Side-chain changes in a minibinder against a ParD-like antitoxin

The target was the ParD-like antitoxin of a type II toxin-antitoxin system from Tersicoccus phoenicis.

Target sequence: MPTHPTRIDHDVYEAARAEDGSASERINRWARIGRELEATGSGAVVARVLAGNGSYDALAGREQAMVRAAWNERIAGAIASLDLEQELTAAGEPWAEGDEEGNLVIRGGE

Starting minibinder: SSEIIKELKEFAKKLEKEIEDEPEEKFKDLRELLNSVKSGNFEGIKIKIARAHPLVPFLPSPKAQKYAYRIIDGLLEML

The predicted pose of the binder on its target:
Amino acid sequence: MPTHPTRIDHDVYEAARAEDGSASERINRWARIGRELEATGSGAVVARVLAGNGSYDALAGREQAMVRAAWNERIAGAIASLDLEQELTAAGEPWAEGDEEGNLVIRGGE
Amino acid sequence: SSEIIKELKEFAKKLEKEIEDEPEEKFKDLRELLNSVKSGNFEGIKIKIARAHPLVPFLPSPKAQKYAYRIIDGLLEML
Repeated sequence: MPTHPTRIDHDVYEAARAEDGSASERINRWARIGRELEATGSGAVVARVLAGNGSYDALAGREQAMVRAAWNERIAGAIASLDLEQELTAAGEPWAEGDEEGNLVIRGGE
Repeated sequence: SSEIIKELKEFAKKLEKEIEDEPEEKFKDLRELLNSVKSGNFEGIKIKIARAHPLVPFLPSPKAQKYAYRIIDGLLEML
């Protein structure tokens, strides 16, 4: 099977590595299953529940699992949009960023 | 509002019960977030959210994960 390189989120990769076998084969299997589930119309139900227009508790367990996955993704996006740099600097916590030249620089921290 | 904060505190207590038997260090950052929610002290809450969120998929049950996502989502809505 031809393959295509792509970035995989750290938590997905670590979950795929936690058990015996190929992490890449496991991720591909998960992706094939997820694609089929979304094609069944469950994706619309999941989106409705996340928008507050449906009941999580009324869903079948498989749809609840899809809601949790989508929930995690939405929260990750919201966290990526937070201005943590200013808050971490004010708290004296170290953090990393890129400079104008693309070098990694550690900021803050006392 | 006070109704949202009350709900988050209730979920924080439920989630603490779900992880009470887990090794303390494993969910340290999550426990710190829950303590802040329970106490109503939201100082540094963005950092605590960011540190706790990666732990959620490793919680021992789907019920615990639901509570964690509801708490974090509710906190983010308040920001």

All structures and binding effects described here were predicted by computation, and none was measured.

The first variant was I45H/Y69M. Binder I45 had only grazed target E87, while Y69 lay against target R68, W71, N72 and I75 and hydrogen-bonded to N72. Predicted affinity decreased sharply, so the starting sequence remained the best design so far. No reliable binding pose emerged. Losing the well-connected tyrosine was the likelier cause, though neither change was tested alone.

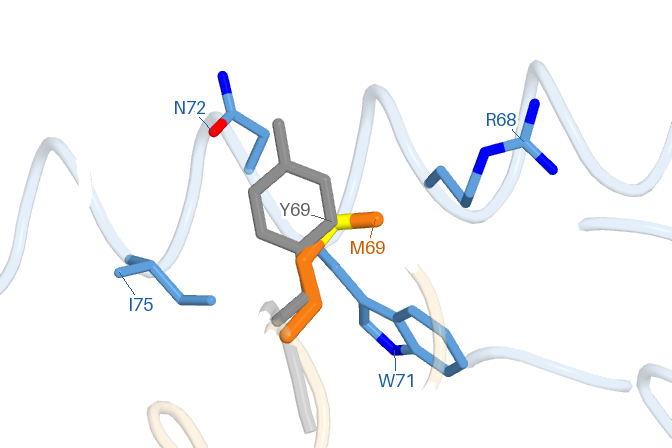
Y69M beside target R68, W71, N72 and I75, with the old side chain gray, the new one orange and target residues blue. Only one of the repeated predictions is pictured each time, with dashes for its possible hydrogen bonds; only those that persist from model to model count as bonds in the text.

Y69E/R70D replaced the same tyrosine and its neighbor, which touched target W71. The result was a large decrease in predicted affinity, with no dependable pose. Two short acids were probably ill suited to covering a tryptophan and an isoleucine.

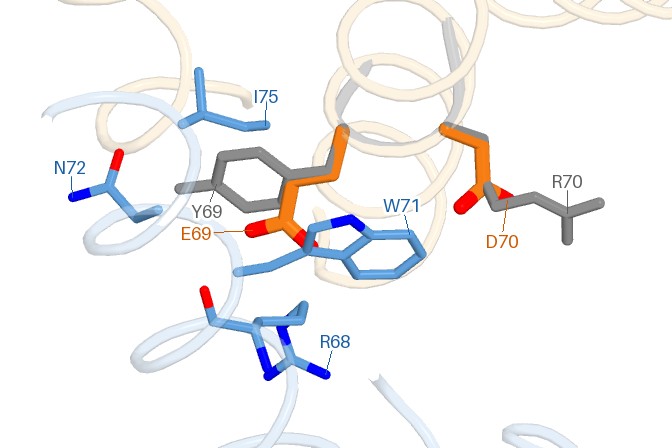
Y69E/R70D laid onto the earlier design's pose, with target R68, W71, N72 and I75.

I47L/H53L altered the binder's third helix, where I47 touched target E87 and L88, and H53 hydrogen-bonded to target N72 while resting on I75, A76 and I79. Predicted affinity decreased greatly. The complex could not be modelled confidently, but leucine may have been a poor substitute for histidine's flat ring.

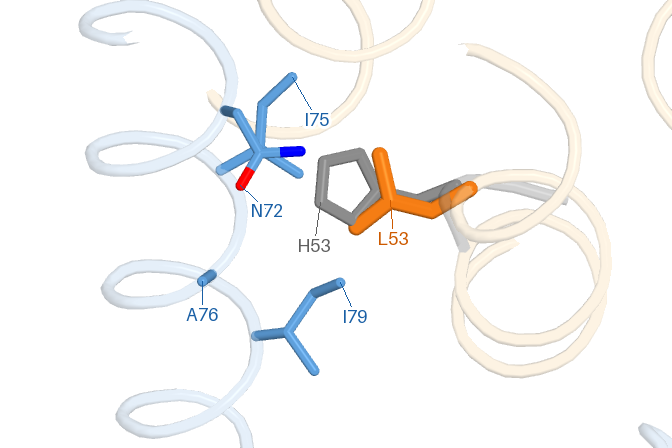
H53L with target N72, I75, A76 and I79.

K46R/I47W enlarged two neighbors: K46, which lay against target L82 and E87, and I47, against target E87 and L88. Predicted affinity was essentially unchanged, and the variant was not kept. The arginine still met target L82 and the tryptophan L88, suggesting some room for bulk here. Binder Y69 lost its hydrogen bond to target N72 without evident cost.

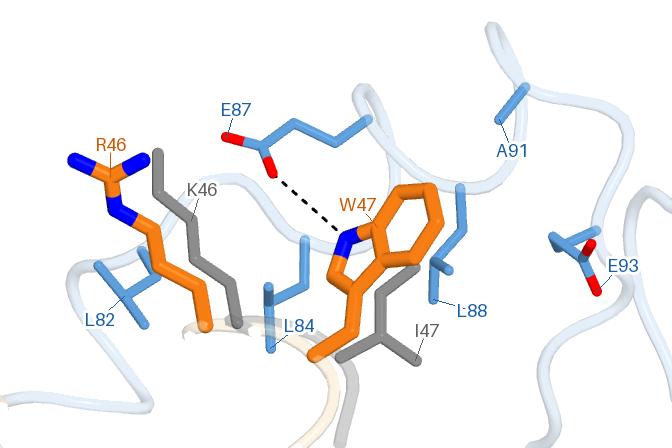
K46R/I47W with target L82, L84, E87, L88, A91 and E93.

In I49W/K66Y, aromatics replaced an isoleucine touching target I79 and a lysine that lay on target Y56 and formed a salt bridge with D57. A steep decrease in predicted affinity followed. With no trustworthy pose to inspect, crowding by one of the larger side chains was only a guess.

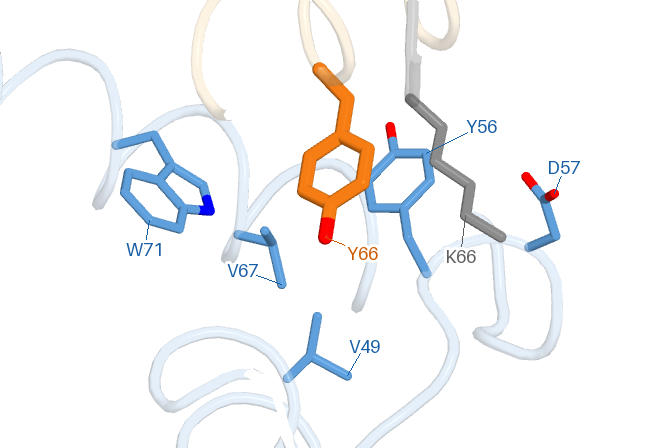
K66Y with target V49, Y56, D57, V67 and W71.

K46F/R51H changed the lysine beside target L82 and E87, and an arginine salt-bridged to target E93. Predicted affinity decreased. The phenylalanine stayed on target L82, but the histidine found no lasting partner, and the binder shifted. Histidine is shorter than arginine and mostly uncharged, so the missing salt bridge may have contributed.

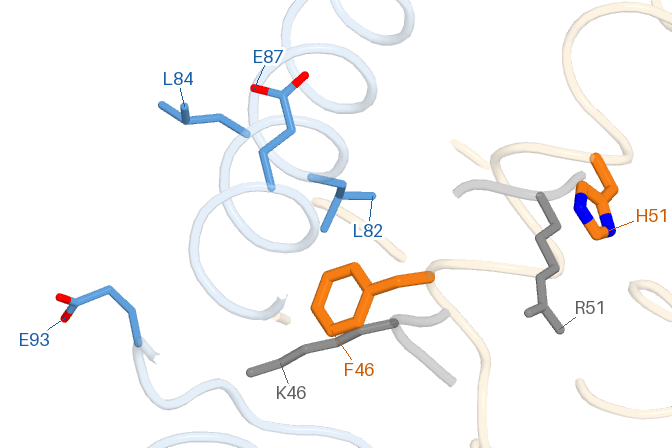
K46F/R51H with target L82, L84, E87 and E93.

I47Q/A50N put amides in place of I47, which touched target E87 and L88, and A50, which brushed target I79 and L84. This decreased predicted affinity. Binder Q47 made no stable contact, N50 only skimmed target I79, and hydrogen bonding to target N72 was reduced. Polar groups probably offered little to this leucine-rich stretch of the target.

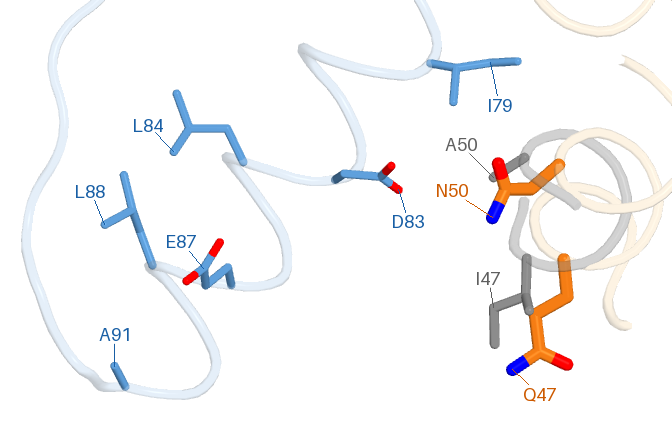
I47Q/A50N with target I79, D83, L84, E87, L88 and A91.

Y69V/R70A/D73I changed three binder residues that all touched target W71, with D73 also salt-bridged to target R74. There was a decrease in predicted affinity. The valine and isoleucine both met target W71 and I75, but the alanine had no consistent contact. Nonpolar packing may have partly made up for the lost ring and salt bridge.

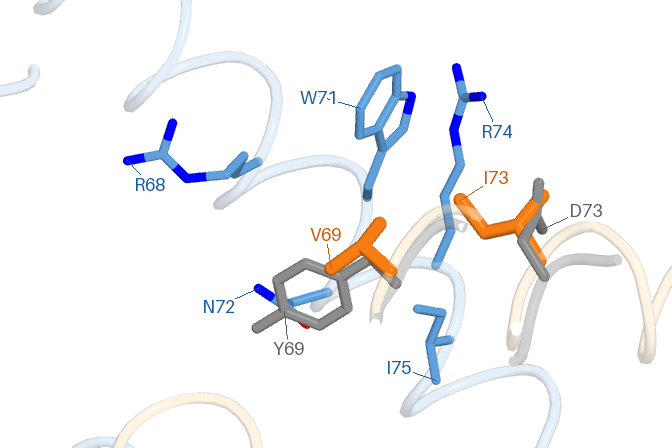
Y69V and D73I with target R68, W71, N72, R74 and I75.

I47T/R51F/Y69E replaced the isoleucine by target L88, the arginine paired with target E93 and the tyrosine spanning target R68 to I75. Predicted affinity decreased steeply, and the binder could not be placed reliably. Both variants with glutamate at binder position 69 had now fared this way, consistent with a cost for burying charge there.

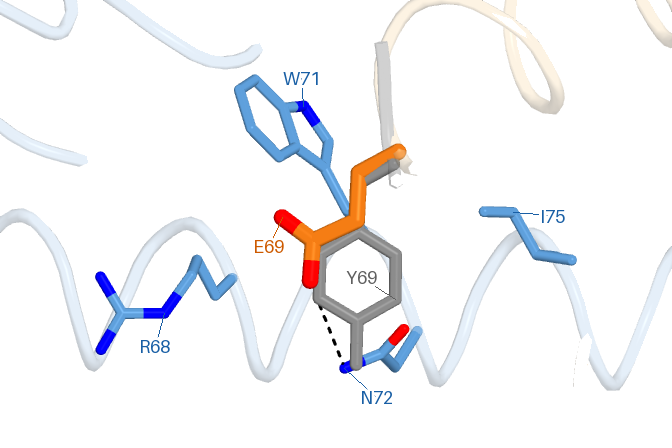
Y69E with target R68, W71, N72 and I75.

I47K/Y69F put a charge where isoleucine met target E87 and L88, and removed the hydroxyl from the tyrosine bonded to target N72. The decrease in predicted affinity was large. Binder F69 kept the ring's packing without the hydrogen bond, while K47 merely grazed target E93. Since that bond had been lost harmlessly before, the lysine may have borne much of the blame.

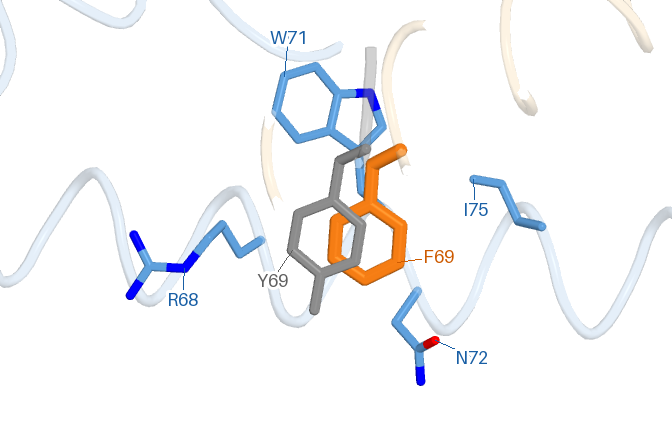
Y69F with target R68, W71, N72 and I75.

Q65R/Y69H changed two binder residues touching target R68, the tyrosine also reaching W71, N72 and I75. Predicted affinity decreased sharply. Binder H69 hydrogen-bonded to the backbone of target R68 but no longer reached I75, and the new arginine sat near R68's positive charge. Repulsion and reduced packing were both plausible causes.

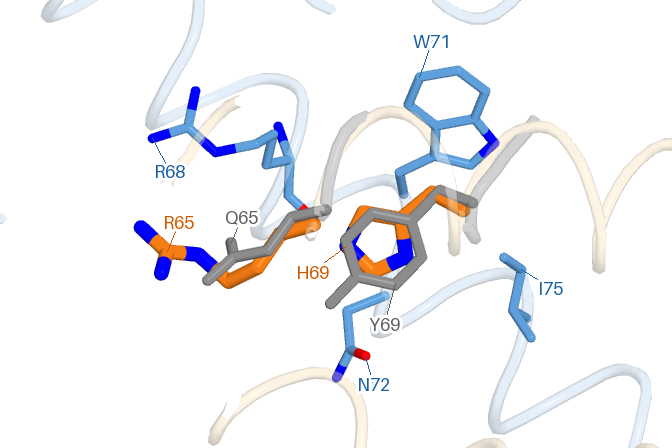
Q65R/Y69H with target R68, W71, N72 and I75.

I49V/H53K trimmed the isoleucine on target I79 and replaced the histidine lying across target N72, I75, A76 and I79. Predicted affinity again decreased greatly, and no convincing pose was found. A flexible, charged lysine probably suited that mostly nonpolar patch poorly.

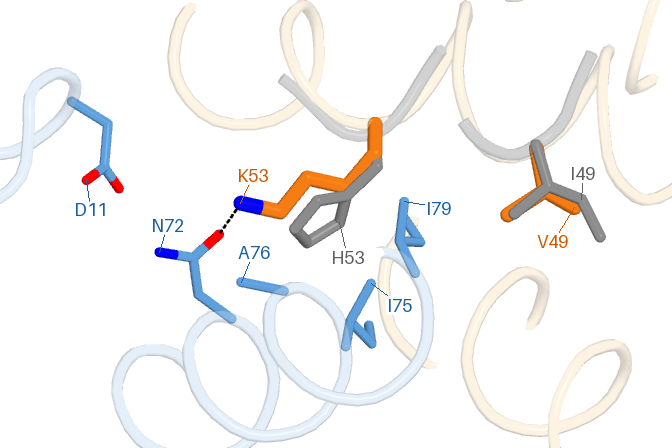
I49V/H53K with target D11, N72, I75, A76 and I79.

P57T/R70F/L76M changed a proline that brushed target D11 and N72, the arginine on target W71 and a leucine against target I75 and L82. Predicted affinity held about level, so the starting sequence was retained. The methionine met target A78 and L82, the other new residues made only glancing contact, and binder F58 reached target E14. Gains and losses apparently balanced.

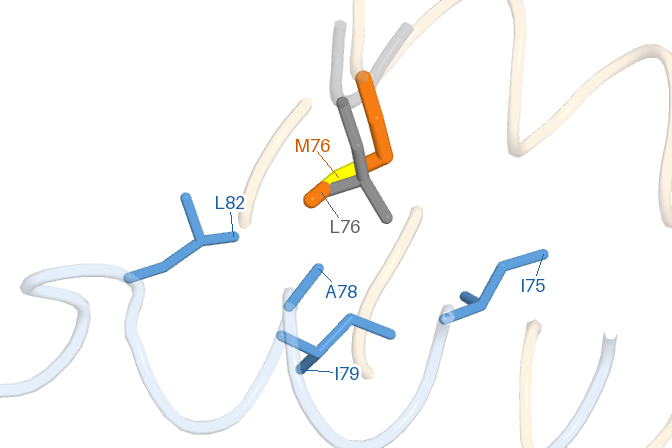
L76M with target I75, A78, I79 and L82.

R51H/H53S shortened both the arginine paired with target E93 and the histidine bonded to target N72. Predicted affinity decreased. Binder H51 again lacked a partner, and S53 scarcely reached target I75 and I79. Serine was probably too small to cover the patch, though the lost salt bridge could also explain the result.

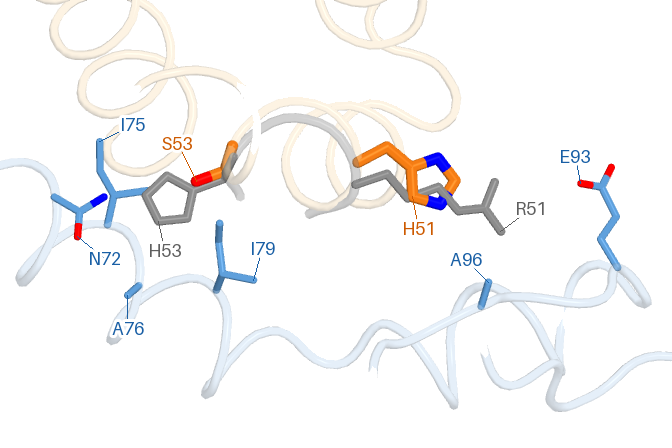
R51H/H53S with target N72, I75, A76, I79, E93 and A96.

K66E/I72L reversed the charge of the lysine that touched target Y56 and paired with D57, and reshaped an isoleucine on target I75. Predicted affinity increased, making this the best design so far. Binder E66 lay against target Y56 and W71, L72 stayed on target I75, and binder D73 and L76 gained contacts, the former with target I75 and the latter with A78 and I79. Closer packing along the target helix may have outweighed placing like charges together at target D57 and losing binder Y69's hydrogen bond. Neither change could be credited separately.

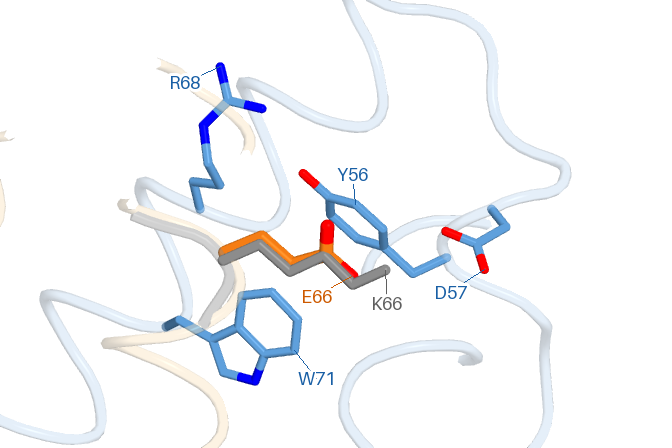
K66E with target Y56, D57, R68 and W71.

With K66E/I72L carried forward, K46L/I47Y/P62T replaced the lysine on target L82, L84 and E87, the isoleucine on target E87 and L88, and a proline grazing target R68. Predicted affinity hardly moved, and these changes were dropped. In a shifted pose, the leucine met target L82 and the threonine R68, while the tyrosine made no lasting contact. The gain at target R68 may have offset losses at the other end.

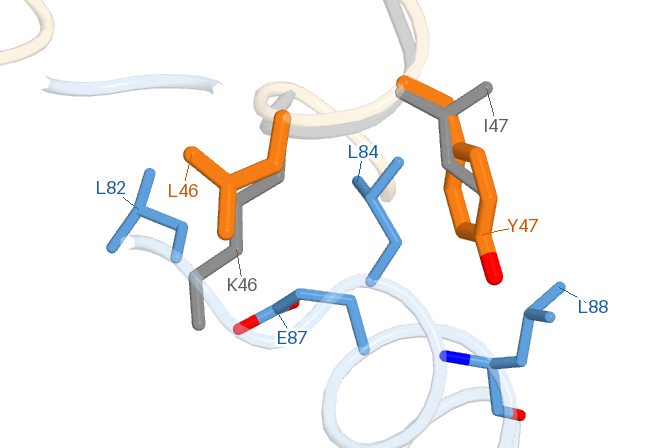
K46L and I47Y with target L82, L84, E87 and L88, the old binder laid onto the new pose.

H53F/P62I/R70Q was also built on K66E/I72L. There, binder H53 hydrogen-bonded to target N72 and touched I75, A76 and I79, P62 brushed target R68, and R70 rested on target W71. An increase in predicted affinity followed, and all three changes were kept. The phenylalanine covered the histidine's patch without its hydrogen bond, the isoleucine settled against target R68, and the glutamine stayed on W71. Elsewhere, binder K63 gained a salt bridge to target D57, I47 gained a backbone hydrogen bond to target E87, and Y69 regained its bond to target N72. A nonpolar ring at 53 and fuller contact at 62 plausibly helped, though their shares were unresolved.

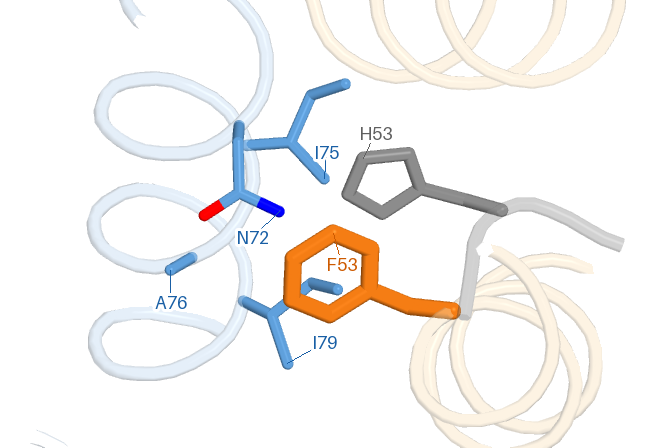
H53F with target N72, I75, A76 and I79.

The best design overall carried H53F/P62I/K66E/R70Q/I72L, with a confidently modelled interface and a large increase in predicted affinity over the start.

Final minibinder: SSEIIKELKEFAKKLEKEIEDEPEEKFKDLRELLNSVKSGNFEGIKIKIARAFPLVPFLPSIKAQEYAYQILDGLLEML

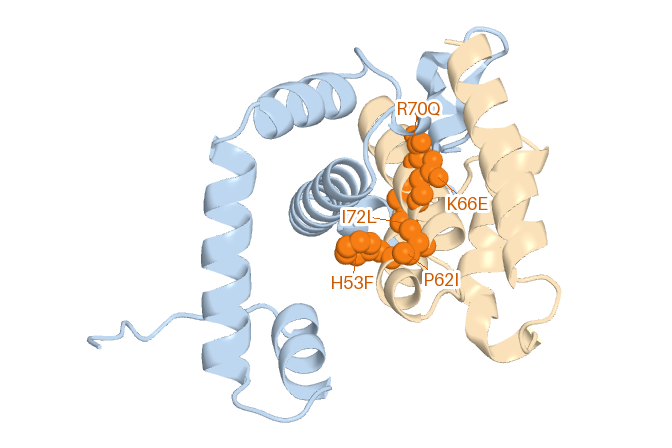
The whole final complex, with the target pale blue, the binder pale orange and side chains that differ from the start as orange spheres.

For this target, the predictions favored covering the helical face from R68 to I79 with aromatic and aliphatic side chains. At the center, they favored tyrosine at binder position 69, against target W71, N72 and I75, and a ring at 53, where the best design had phenylalanine. Every variant that replaced Y69, or put leucine, lysine or serine at 53, decreased predicted affinity, though always alongside other changes.

Around this center, aliphatic binder residues at 47, 49, 72 and 76 covered target L88, I79, I75 and L82, while binder I62 met target R68 and binder D73 paired with target R74. Binder positions 46 and 70 tolerated some variety, and 66 did not need its salt bridge. The predictions disfavored variants with polar or charged residues at 47, tryptophan at 49, a replacement for R51, or arginine at 65 beside target R68.